# Replacements in an antibody Fv against a DUF4279 protein

The target is a DUF4279 domain-containing protein from Undibacterium nitidum.

Target sequence: MPRAYVYFHISGEYLPLDQITREMGMEPTEQWSKGDRGKYVNERHKSGWSLRGPLDESNTVLRDHIEAFLPILETRIEAVKRFSENFDTYLVSVGYYDETASPGLSLSRSMVSRIAALGLALDADLYFAKDK

Starting Fv, with each chain numbered sequentially: VH: EVQLQQSGPELEKPGASVKISCMASGYTFTNSNINWVKQSNGKSLEWIGNIWTSDGDTRYNQKFKDKATLTVDKSSSTAYMQLKSLTSEDSAVYYCARASLLTPNGFVMDYWGQGTSVTVSS VL: DIVMTQSPATLSVTPGDRVSLSCRASQSISLVLHWYQQKSHESPRLLIKYAYQSGIPSRFSGSGSGSDFTLSINSVEPEDVGVYYCQNGYTLHRTFGSGTKLEIK

Predicted starting complex, target first:
Amino acid sequence: MPRAYVYFHISGEYLPLDQITREMGMEPTEQWSKGDRGKYVNERHKSGWSLRGPLDESNTVLRDHIEAFLPILETRIEAVKRFSENFDTYLVSVGYYDETASPGLSLSRSMVSRIAALGLALDADLYFAKDK
Amino acid sequence: EVQLQQSGPELEKPGASVKISCMASGYTFTNSNINWVKQSNGKSLEWIGNIWTSDGDTRYNQKFKDKATLTVDKSSSTAYMQLKSLTSEDSAVYYCARASLLTPNGFVMDYWGQGTSVTVSS
Amino acid sequence: DIVMTQSPATLSVTPGDRVSLSCRASQSISLVLHWYQQKSHESPRLLIKYAYQSGIPSRFSGSGSGSDFTLSINSVEPEDVGVYYCQNGYTLHRTFGSGTKLEIK
């Protein structure tokens, strides 16, 4: 089944995870320290702090996911900007599509400007599956 | 269970100040955003502002920035709104509401207090 | 500020009716539109988030995006009497519609 989601990701050698949570005022969806055992990896190479966007995965339109998530991140824009100065920060877009889907990541100039103002790099992981 | 318990009704004279409390229970208070909403004439809803309970950061509707002051006391898991220089226009029901703190949906007002009636009379 | 316009102001119905409540934003707010129900003498209650992500009960559904949104009730029950508000969550300054009062004939 086609599905999509986005998340905000902070990456670094060592992260002050509790301080990041306090400054964001939001619980992460997932966090780990360098060296922890990961879901798909025996040992985490870097520390991570991730927060998932608000839309259900059943919406396969990545633009919708990003547009709904930007207001959330913007409420804490000063914190996000500080993290982007000290760590690697990303807005990650993930899509899973089959032959019936028309996948894509389309952003307006305004959305690109807002992502840049937050200090975020943009990642996109688009997968064409699958049931062959 | 998440609960927001507000302080009781207030009757005040013009020019006075009131401080409304909103005590939270059933979740981790310091990972929340508390919103305040004014309901006039039993129908009209206006967002007053919000406060991040982790660091006390506030944001106000420009209409209310000279009227309302939002604070928190982490030790008692209580948010406060002070209304100053009361007039009859301030007579309303005031709600506190939590933005969801355990999900990425931190700005949806998912739980509301019972409301506090403020009446300003001469 | 984004102005939220709700229509109709009052909707009188018979139990079992299928009804739709309209909410229009003065600018696009994407899918970031939330619906609340307020019964008499109660606080507002979140009903639908992000235009269509449903709450309980399942007879309520939401649709729309951009500037035009609809709350649908597929079979009205007497307990649904109350006022329904839409709310812009897209901008930092939240704004509410004026409400639609649902009443039983």
């Amino acid at each position: 089944m086609p599905r999509a989601y986005v998340y905000f990701h902070i990456s670094g050698e060592y992260l002050p995870l509790d301080q990041i949570t306090r400054e964001m005022g939001m619980e992460p969806t997932e966090q780990w320290s360098k060296g922890d055992r990961g879901k798909y990896v025996n040992e985490r190479h870097k520390s991570g702090w991730s927060l998932r966007g608000p839309l259900d995965e059943s919406n396969t339109v990545l633009r919708d996911h990003i547009e709904a998530f930007l207001p959330i991140l913007e409420t804490r824009i000063e914190a996000v900007k500080r993290f982007s100065e000290n760590f690697d920060t990303y807005l990650v877009s993930v899509g899973y599509y089959d032959e019936t889907a028309s996948p894509g990541l389309s952003l307006s100039r305004s959305m690109v400007s807002r992502i840049a103002a937050l200090g975020l790099a943009l990642d996109a992981d688009l997968y064409f599956a699958k049931d062959k | 269970e998440v609960q927001l318990q507000q302080s009781g009704p207030e009757l005040e004279k013009p020019g006075a100040s009131v401080k409304i409390s909103c005590m939270a229970s059933g979740y981790t208070f310091t990972n929340s955003n508390i919103n305040w909403v004014k309901q006039s004439n039993g129908k009209s809803l206006e967002w007053i502002g919000n406060i991040w309970t982790s660091d006390g950061d506030t944001r106000y509707n420009q209409k209310f920035k000279d009227k309302a002051t939002l604070t928190v006391d982490k030790s008692s898991s209580t948010a406060y709104m002070q209304l100053k220089s009361l007039t009859s226009e301030d007579s309303a029901v005031y709600y506190c509401a939590r933005a969801s703190l355990l999900t990425p949906n931190g700005f949806v007002m998912d739980y509301w207090g019972q409301g506090t009636s403020v009446t300003v009379s001469s | 500020d984004i102005v939220m316009t709700q229509s109709p102001a009052t909707l009188s119905v018979t139990p079992g009716d299928r009804v739709s409540l309209s909410c229009r934003a003065s600018q696009s707010i994407s899918l970031v539109l939330h619906w609340y129900q307020q019964k008499s003498h109660e606080s507002p209650r979140l009903l639908i988030k992000y235009a269509y992500q449903s709450g309980i009960p399942s007879r309520f559904s939401g649709s729309g995006s951009g500037s035009d949104f609809t709350l649908s009730i597929n079979s009205v029950e007497p307990e649904d009497v109350g006022v329904y508000y839409c709310q812009n969550g897209y901008t930092l300054h939240r704004t509410f519609g004026s409400g639609t009062k649902l009443e039983i004939k």

Every structure and binding effect described here is predicted by computation, not measured.

## Step 1: heavy-chain D55Y/R59I

In the starting design, our template, heavy-chain Asp55 forms a salt bridge with the target's Arg76, and heavy-chain Arg59 grazes target Thr75. Replacing both is predicted to be harmful.

Tyr55 rests against target Arg22 instead, Ile59 stays marginal, and heavy-chain Phe107 loses contact with target Met26. The new ring probably cannot make up for the lost charge pair.

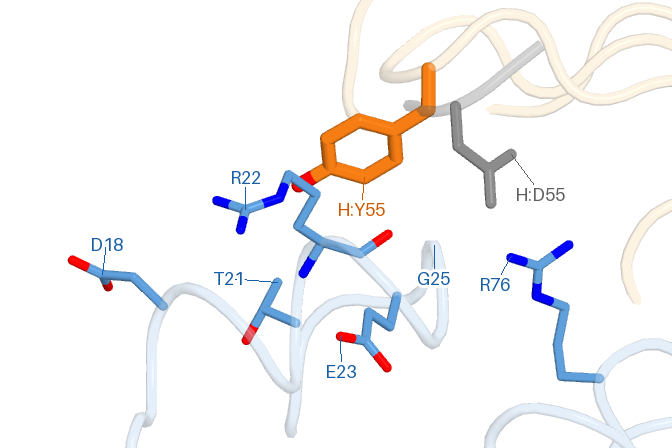
Heavy-chain D55Y near target Arg22 and Arg76, with the old side chain in gray, the new one in orange and target residues in blue. The close-ups each come from a single predicted structure, whose polar contacts are dashed; the text follows the consensus of the predictions, so the two can differ.

## Step 2: heavy-chain N31D/L101V

Heavy-chain Asn31 lies against the target's Glu27 and hydrogen-bonds to it, while heavy-chain Leu101 only brushes that glutamate. The result is a large predicted loss.

The variant cannot be placed reliably on the target. Aspartate would bring a negative charge beside Glu27, so repulsion is plausible, though the shorter valine may contribute.

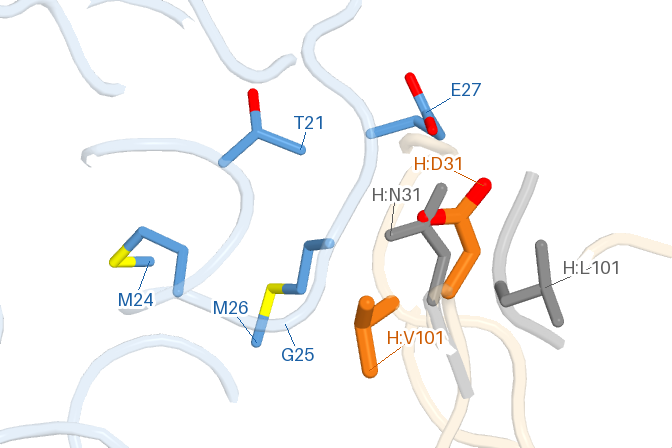
Heavy-chain N31D/L101V, overlaid on the template's pose, near target Met26 and Glu27.

## Step 3: heavy-chain S32N, light-chain Y52I

Both original residues are peripheral: heavy-chain Ser32 skims target Gly25, and light-chain Tyr52 skims target Asn59. The pair is predicted to be very harmful.

No dependable binding arrangement emerges. Such faint contacts do not explain the result; these residues may help shape their own loops.

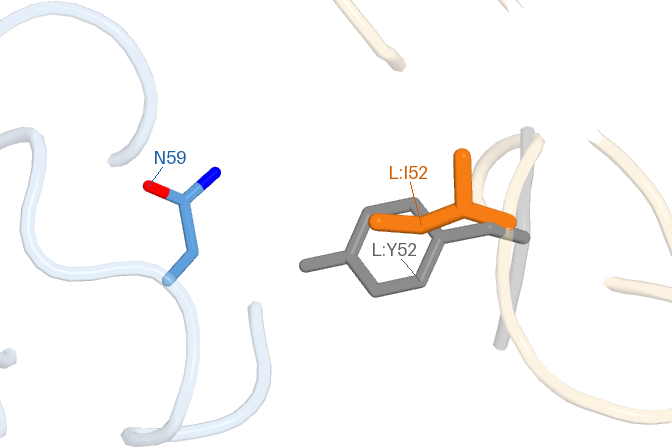
Light-chain Y52I, overlaid on the template's pose, beside target Asn59.

## Step 4: heavy-chain D55N, light-chain Y52L

Heavy-chain Asp55 pairs with the target's Arg76, and light-chain Tyr52 just reaches target Asn59. Their replacement brings a large predicted loss.

The variant's position on the target is uncertain. Asparagine keeps the size of aspartate without its charge, which suggests that the salt bridge matters. However, Tyr52 is also replaced, as in step 3, so either could be responsible.

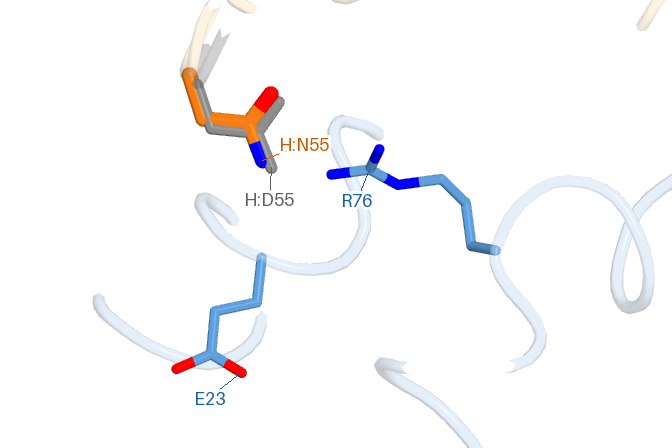
Heavy-chain D55N, overlaid on the template's pose, near target Glu23 and Arg76.

## Step 5: heavy-chain L101G/F107M

Heavy-chain Phe107 covers a largely nonpolar patch formed by the target's Met26, Ile72 and Thr75. Heavy-chain Leu101, in the same CDR-H3 loop, lightly touches target Glu27. This step is predicted to be strongly harmful.

Met107 retains only Ile72, Gly101 scarcely reaches Met26, and light-chain Gln53 loses its packing against target Leu55. Flexible methionine may cover the patch poorly, and glycine may loosen the loop.

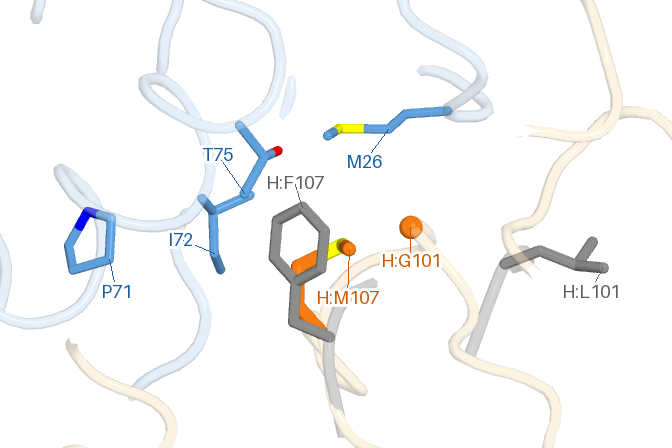
Heavy-chain L101G/F107M with target Met26, Ile72 and Thr75.

## Step 6: heavy-chain D55S/L101I

These replacements affect heavy-chain Asp55, the partner of target Arg76, and heavy-chain Leu101, at the fringe of target Glu27. The predicted loss is large.

There is no trustworthy model of the complex. Serine gives up the negative charge, whereas isoleucine keeps leucine's size and nonpolar character, so the missing salt bridge is the likelier cause.

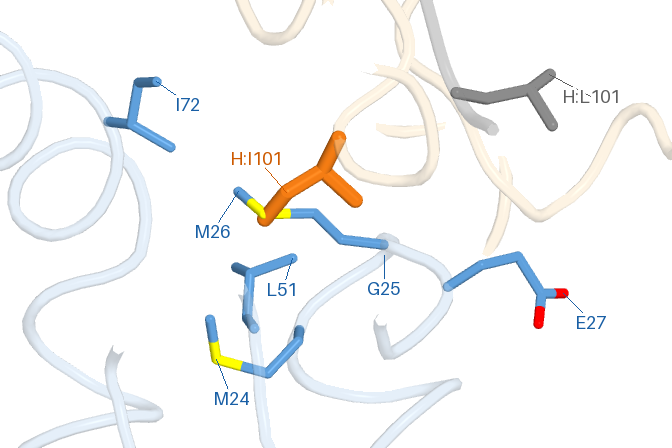
Heavy-chain L101I, overlaid on the template's pose, near target Met26, Glu27 and Leu51.

## Step 7: heavy-chain L101K/P104E

Heavy-chain Leu101 grazes target Glu27, and heavy-chain Pro104 grazes target Gly53 and Pro54. Changing them together is predicted to be very harmful.

The Fv finds no convincing position. Charged groups are costly to shield from water near nonpolar surface, and removing proline frees the backbone. Either effect could unsettle CDR-H3.

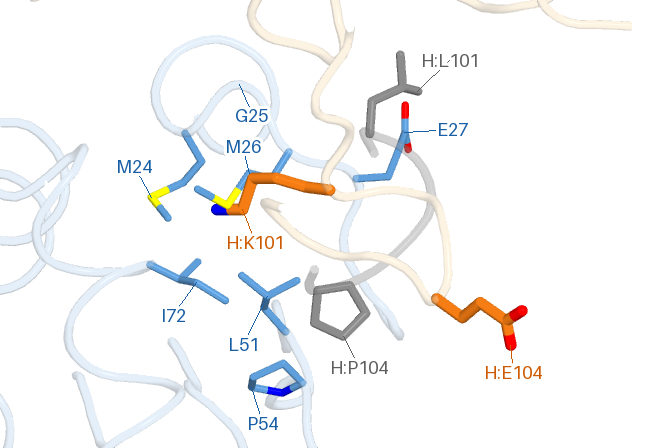
Heavy-chain L101K/P104E, overlaid on the template's pose, near target Met26, Glu27 and Pro54.

## Step 8: heavy-chain F107A, light-chain Y52I

Heavy-chain Phe107 sits on the target's Met26, Ile72 and Thr75, while light-chain Tyr52 has a glancing contact with target Asn59. A large predicted loss follows.

The new contacts cannot be read with confidence. Alanine is probably too small to cover the nonpolar patch, but Y52I also appears in the loss at step 3, so the blame cannot be assigned.

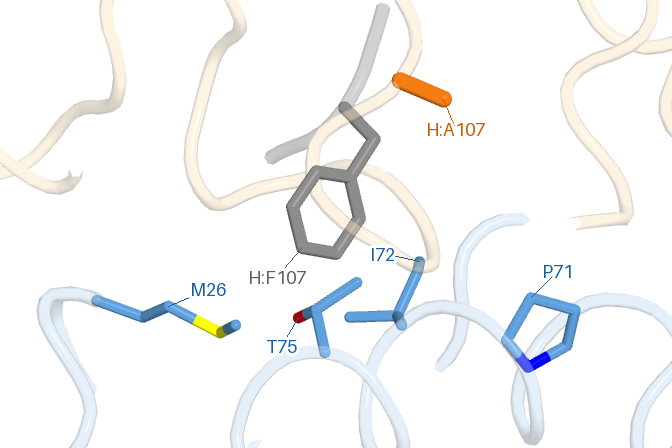
Heavy-chain F107A, overlaid on the template's pose, facing target Met26, Ile72 and Thr75.

## Step 9: heavy-chain W52F/L102A

Heavy-chain Trp52 lies across the target's Gly25, Met26 and Arg76, and heavy-chain Leu102 leans on target Glu27. The pair is predicted to be helpful, and both replacements enter the template.

Phe52 settles against Thr75 and Arg76, Ala102 hardly reaches Glu27, and heavy-chain Thr103 gains contact with target Arg52. Smaller side chains may let the loops seat more closely, with less nonpolar bulk against the charged glutamate. Neither replacement can be credited alone.

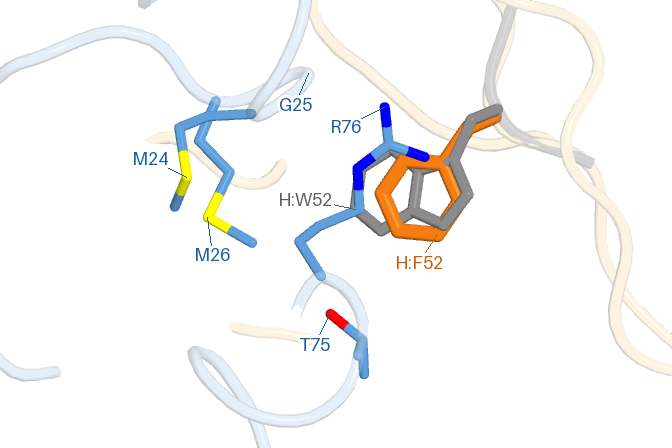
Heavy-chain W52F with target Gly25, Met26, Thr75 and Arg76.

## Step 10: heavy-chain F52Y/S54R

In the new template, heavy-chain Phe52 contacts target Thr75 and Arg76, and heavy-chain Ser54 hydrogen-bonds to the backbone of target Arg22. This combination gives a large predicted loss.

Tyr52 stays against Arg76 and hydrogen-bonds to Thr75. Arg54 trades the Arg22 bond for one to the backbone of target Thr21, and forms a salt bridge with target Glu27. These attractive contacts do not explain the loss, though burying polar groups and immobilizing an arginine may cost more than they return.

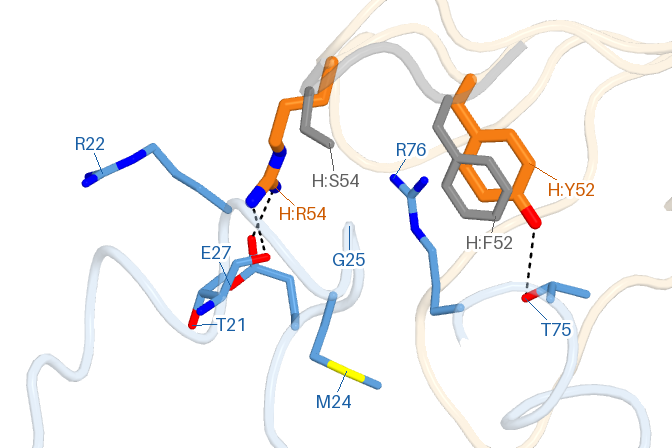
Heavy-chain F52Y/S54R with target Thr21, Arg22, Glu27, Thr75 and Arg76.

## Step 11: heavy-chain S54R/R59D

Heavy-chain Ser54 hydrogen-bonds to the target backbone at Arg22, and heavy-chain Arg59 now does so at Thr75. Replacing them is predicted to be harmful.

Arg54 again reaches the target's Thr21 backbone and Glu27. Asp59, short and unable to donate a side-chain hydrogen bond, only skims Thr75. The loss S54R shares with step 10 suggests that compact serine suits this spot better, though S54R is not isolated.

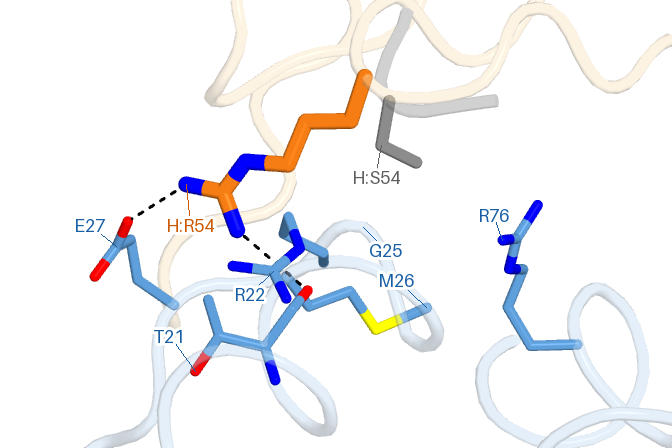
Heavy-chain S54R near target Thr21, Arg22 and Glu27.

## Step 12: light-chain Y90R/L92M

Light-chain Tyr90 hydrogen-bonds to the target's Glu67 and Arg114 while lying against Glu67 and Pro71. Light-chain Leu92 rests on target Thr75. The outcome is a predicted loss.

Met92 keeps the Thr75 contact, and light-chain Leu31 picks up target Leu55. Arg90, however, gives up the tyrosine's interactions and puts a positive charge near Arg114, making it the likelier cause.

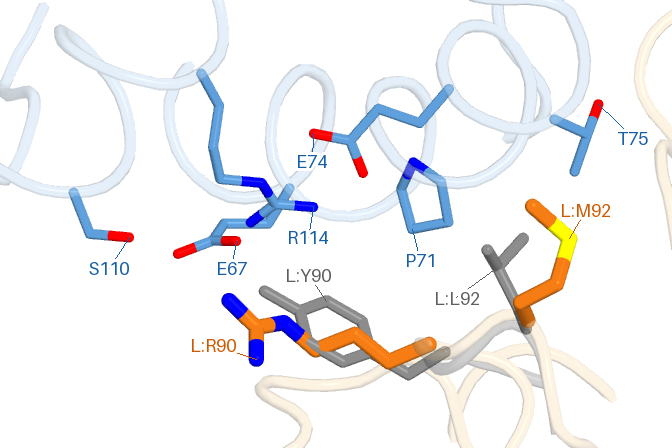
Light-chain Y90R/L92M with target Glu67, Pro71, Thr75 and Arg114.

## Step 13: heavy-chain L101H, light-chain Q53Y

Heavy-chain Leu101 now rests against target Met26. Light-chain Gln53 hydrogen-bonds to the backbone of target Pro54 and Asp56 and lies along Leu55 and Asp56. The replacements are predicted to be highly harmful.

No reliable complex is obtained. Tyrosine probably cannot reproduce the backbone bonds of glutamine's amide, and polar histidine may be a poor neighbor for methionine.

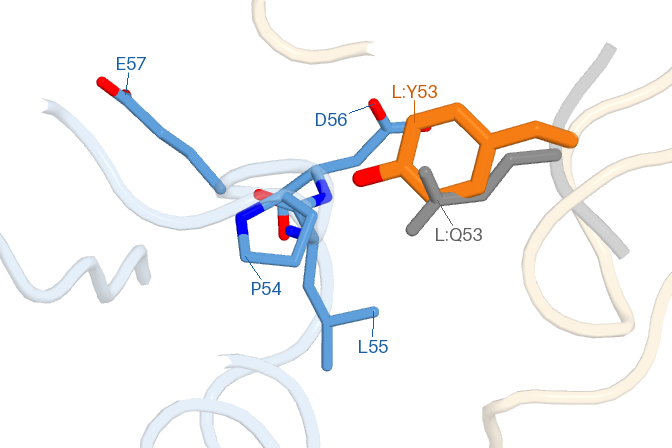
Light-chain Q53Y, overlaid on the template's pose, beside target Pro54, Leu55 and Asp56.

## Step 14: heavy-chain D57I/F107L

Heavy-chain Asp57 shares the target's Arg76 with Asp55 through its own salt bridge, and heavy-chain Phe107 contacts target Ile72 and Thr75. This step yields a predicted gain, and both replacements join the template.

Ile57 only brushes Arg76, while Leu107 keeps the Ile72 and Thr75 contacts. Heavy-chain Asn31 gains target Thr21 and heavy-chain Phe52 gains target Gly25, though heavy-chain Arg59 loses its backbone bond. Asp55 may be enough to satisfy Arg76, and branched leucine may fit the patch more snugly than a ring or a flexible methionine. Their separate contributions are unknown.

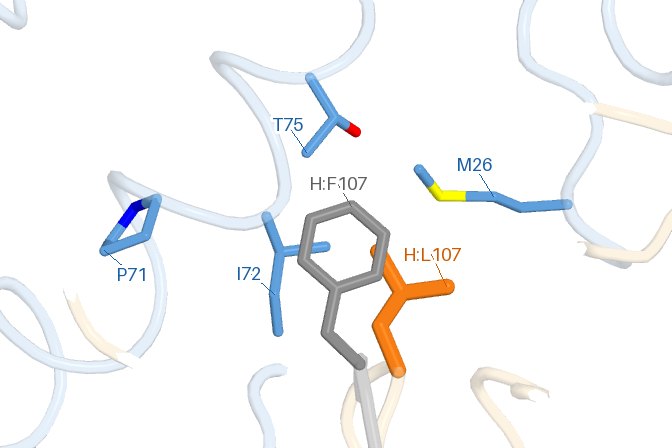
Heavy-chain F107L with target Met26, Ile72 and Thr75.

## Step 15: heavy-chain L101I/G106S

Heavy-chain Leu101 contacts target Met26, and heavy-chain Gly106 lies just within reach of target Pro54 and Ile72. The pair is predicted to be harmless but brings no clear gain, so the template stays.

Ile101 makes no consistent target contact, and Ser106 remains marginal. Heavy-chain Pro104 gains target Pro54, while heavy-chain Thr103 loses target Arg52 and light-chain Tyr90 loses target Pro71. These shifts may roughly cancel. Tolerance of L101I here points toward D55S as the problem in step 6, although the template has since changed.

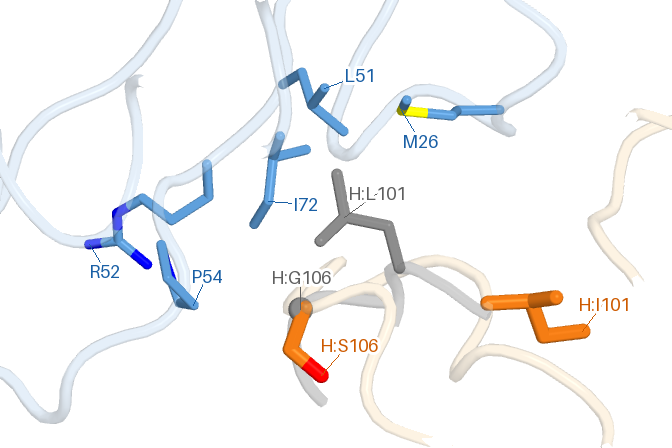
Heavy-chain L101I/G106S near target Met26, Pro54 and Ile72.

## Step 16: heavy-chain L101F, light-chain Y50W

Heavy-chain Leu101 adjoins target Met26, and light-chain Tyr50 nestles against the target's Pro54, Leu55 and Ala68. Here the predicted loss is large.

The Fv no longer takes up a well-defined position. Both replacements add aromatic bulk, so crowding at either site is a reasonable guess.

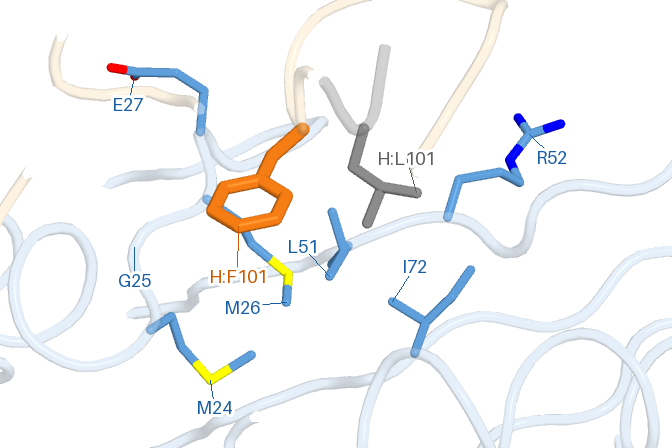
Heavy-chain L101F, overlaid on the template's pose, near target Met26, Leu51 and Ile72.

## Step 17: heavy-chain N31A, light-chain Y90R

Heavy-chain Asn31 touches target Thr21 and Glu27, hydrogen-bonding to the latter. Light-chain Tyr90 links target Glu67 and Arg114 by hydrogen bonds and rests on Glu67 and Pro71. Changing both is predicted to be harmful.

Ala31 still touches Glu27 but cannot keep the hydrogen bond. Arg90 forms a salt bridge with Glu67, yet remains close to the like charge of Arg114. Light-chain Leu31 gains target Leu55, while heavy-chain Phe52 loses target Gly25 and light-chain Val32 loses target Ala68. As in step 12, a neutral tyrosine seems better suited to a site flanked by opposite charges.

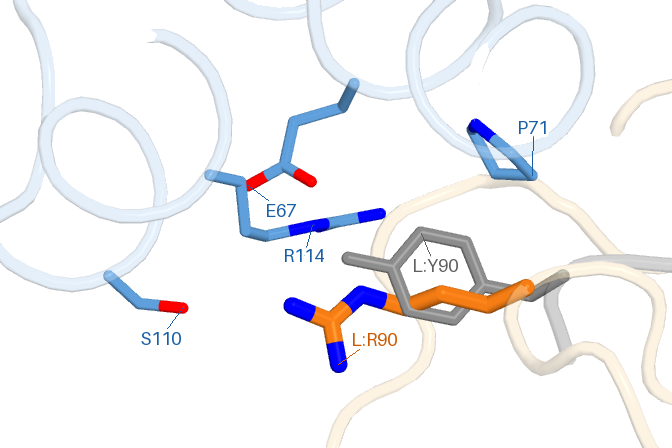
Light-chain Y90R with target Glu67, Pro71 and Arg114.

## The final design

The best design is the template from step 14, carrying heavy-chain W52F/D57I/L102A/F107L and an unchanged light chain. It shows a large predicted gain over the start, and its interface is modelled with confidence.

Final sequence: VH: EVQLQQSGPELEKPGASVKISCMASGYTFTNSNINWVKQSNGKSLEWIGNIFTSDGITRYNQKFKDKATLTVDKSSSTAYMQLKSLTSEDSAVYYCARASLATPNGLVMDYWGQGTSVTVSS VL: DIVMTQSPATLSVTPGDRVSLSCRASQSISLVLHWYQQKSHESPRLLIKYAYQSGIPSRFSGSGSGSDFTLSINSVEPEDVGVYYCQNGYTLHRTFGSGTKLEIK

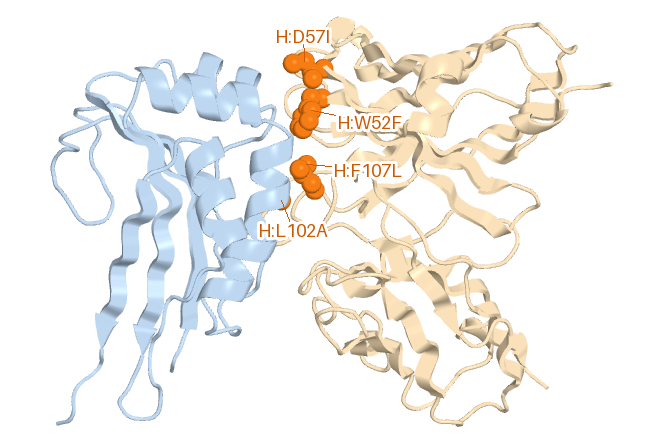
The final complex, with the target in pale blue, the Fv in pale orange and the side chains that differ from the start as orange spheres.

## What this target wants from a binder

The predictions favor moderately sized nonpolar side chains around the target's Met26, Ile72 and Thr75. In the heavy chain, that means phenylalanine at 52, leucine at 107 and leucine or isoleucine at 101, with a small alanine at 102. In the light chain, Tyr50 covers target Pro54, Leu55 and Ala68, with Val32 also on Ala68 and Leu92 on Thr75.

They also favor specific polar partners. Heavy-chain Asp55 supplies the negative charge for target Arg76, while the one at heavy-chain 57 appears dispensable. Heavy-chain Asn31 bonds to target Glu27, and light-chain Tyr90 bridges target Glu67 and Arg114. Heavy-chain Ser54 binds the target backbone at Arg22, as light-chain Gln53 does at Pro54 and Asp56.

The predictions argue against removing the charge at heavy-chain 55, placing like charges beside target Glu27 or Arg114, putting arginine at heavy-chain 54, enlarging light-chain Tyr50, or replacing light-chain Tyr52 with an aliphatic residue. Because every replacement comes in a pair, these preferences are inferences, firmest where several steps agree.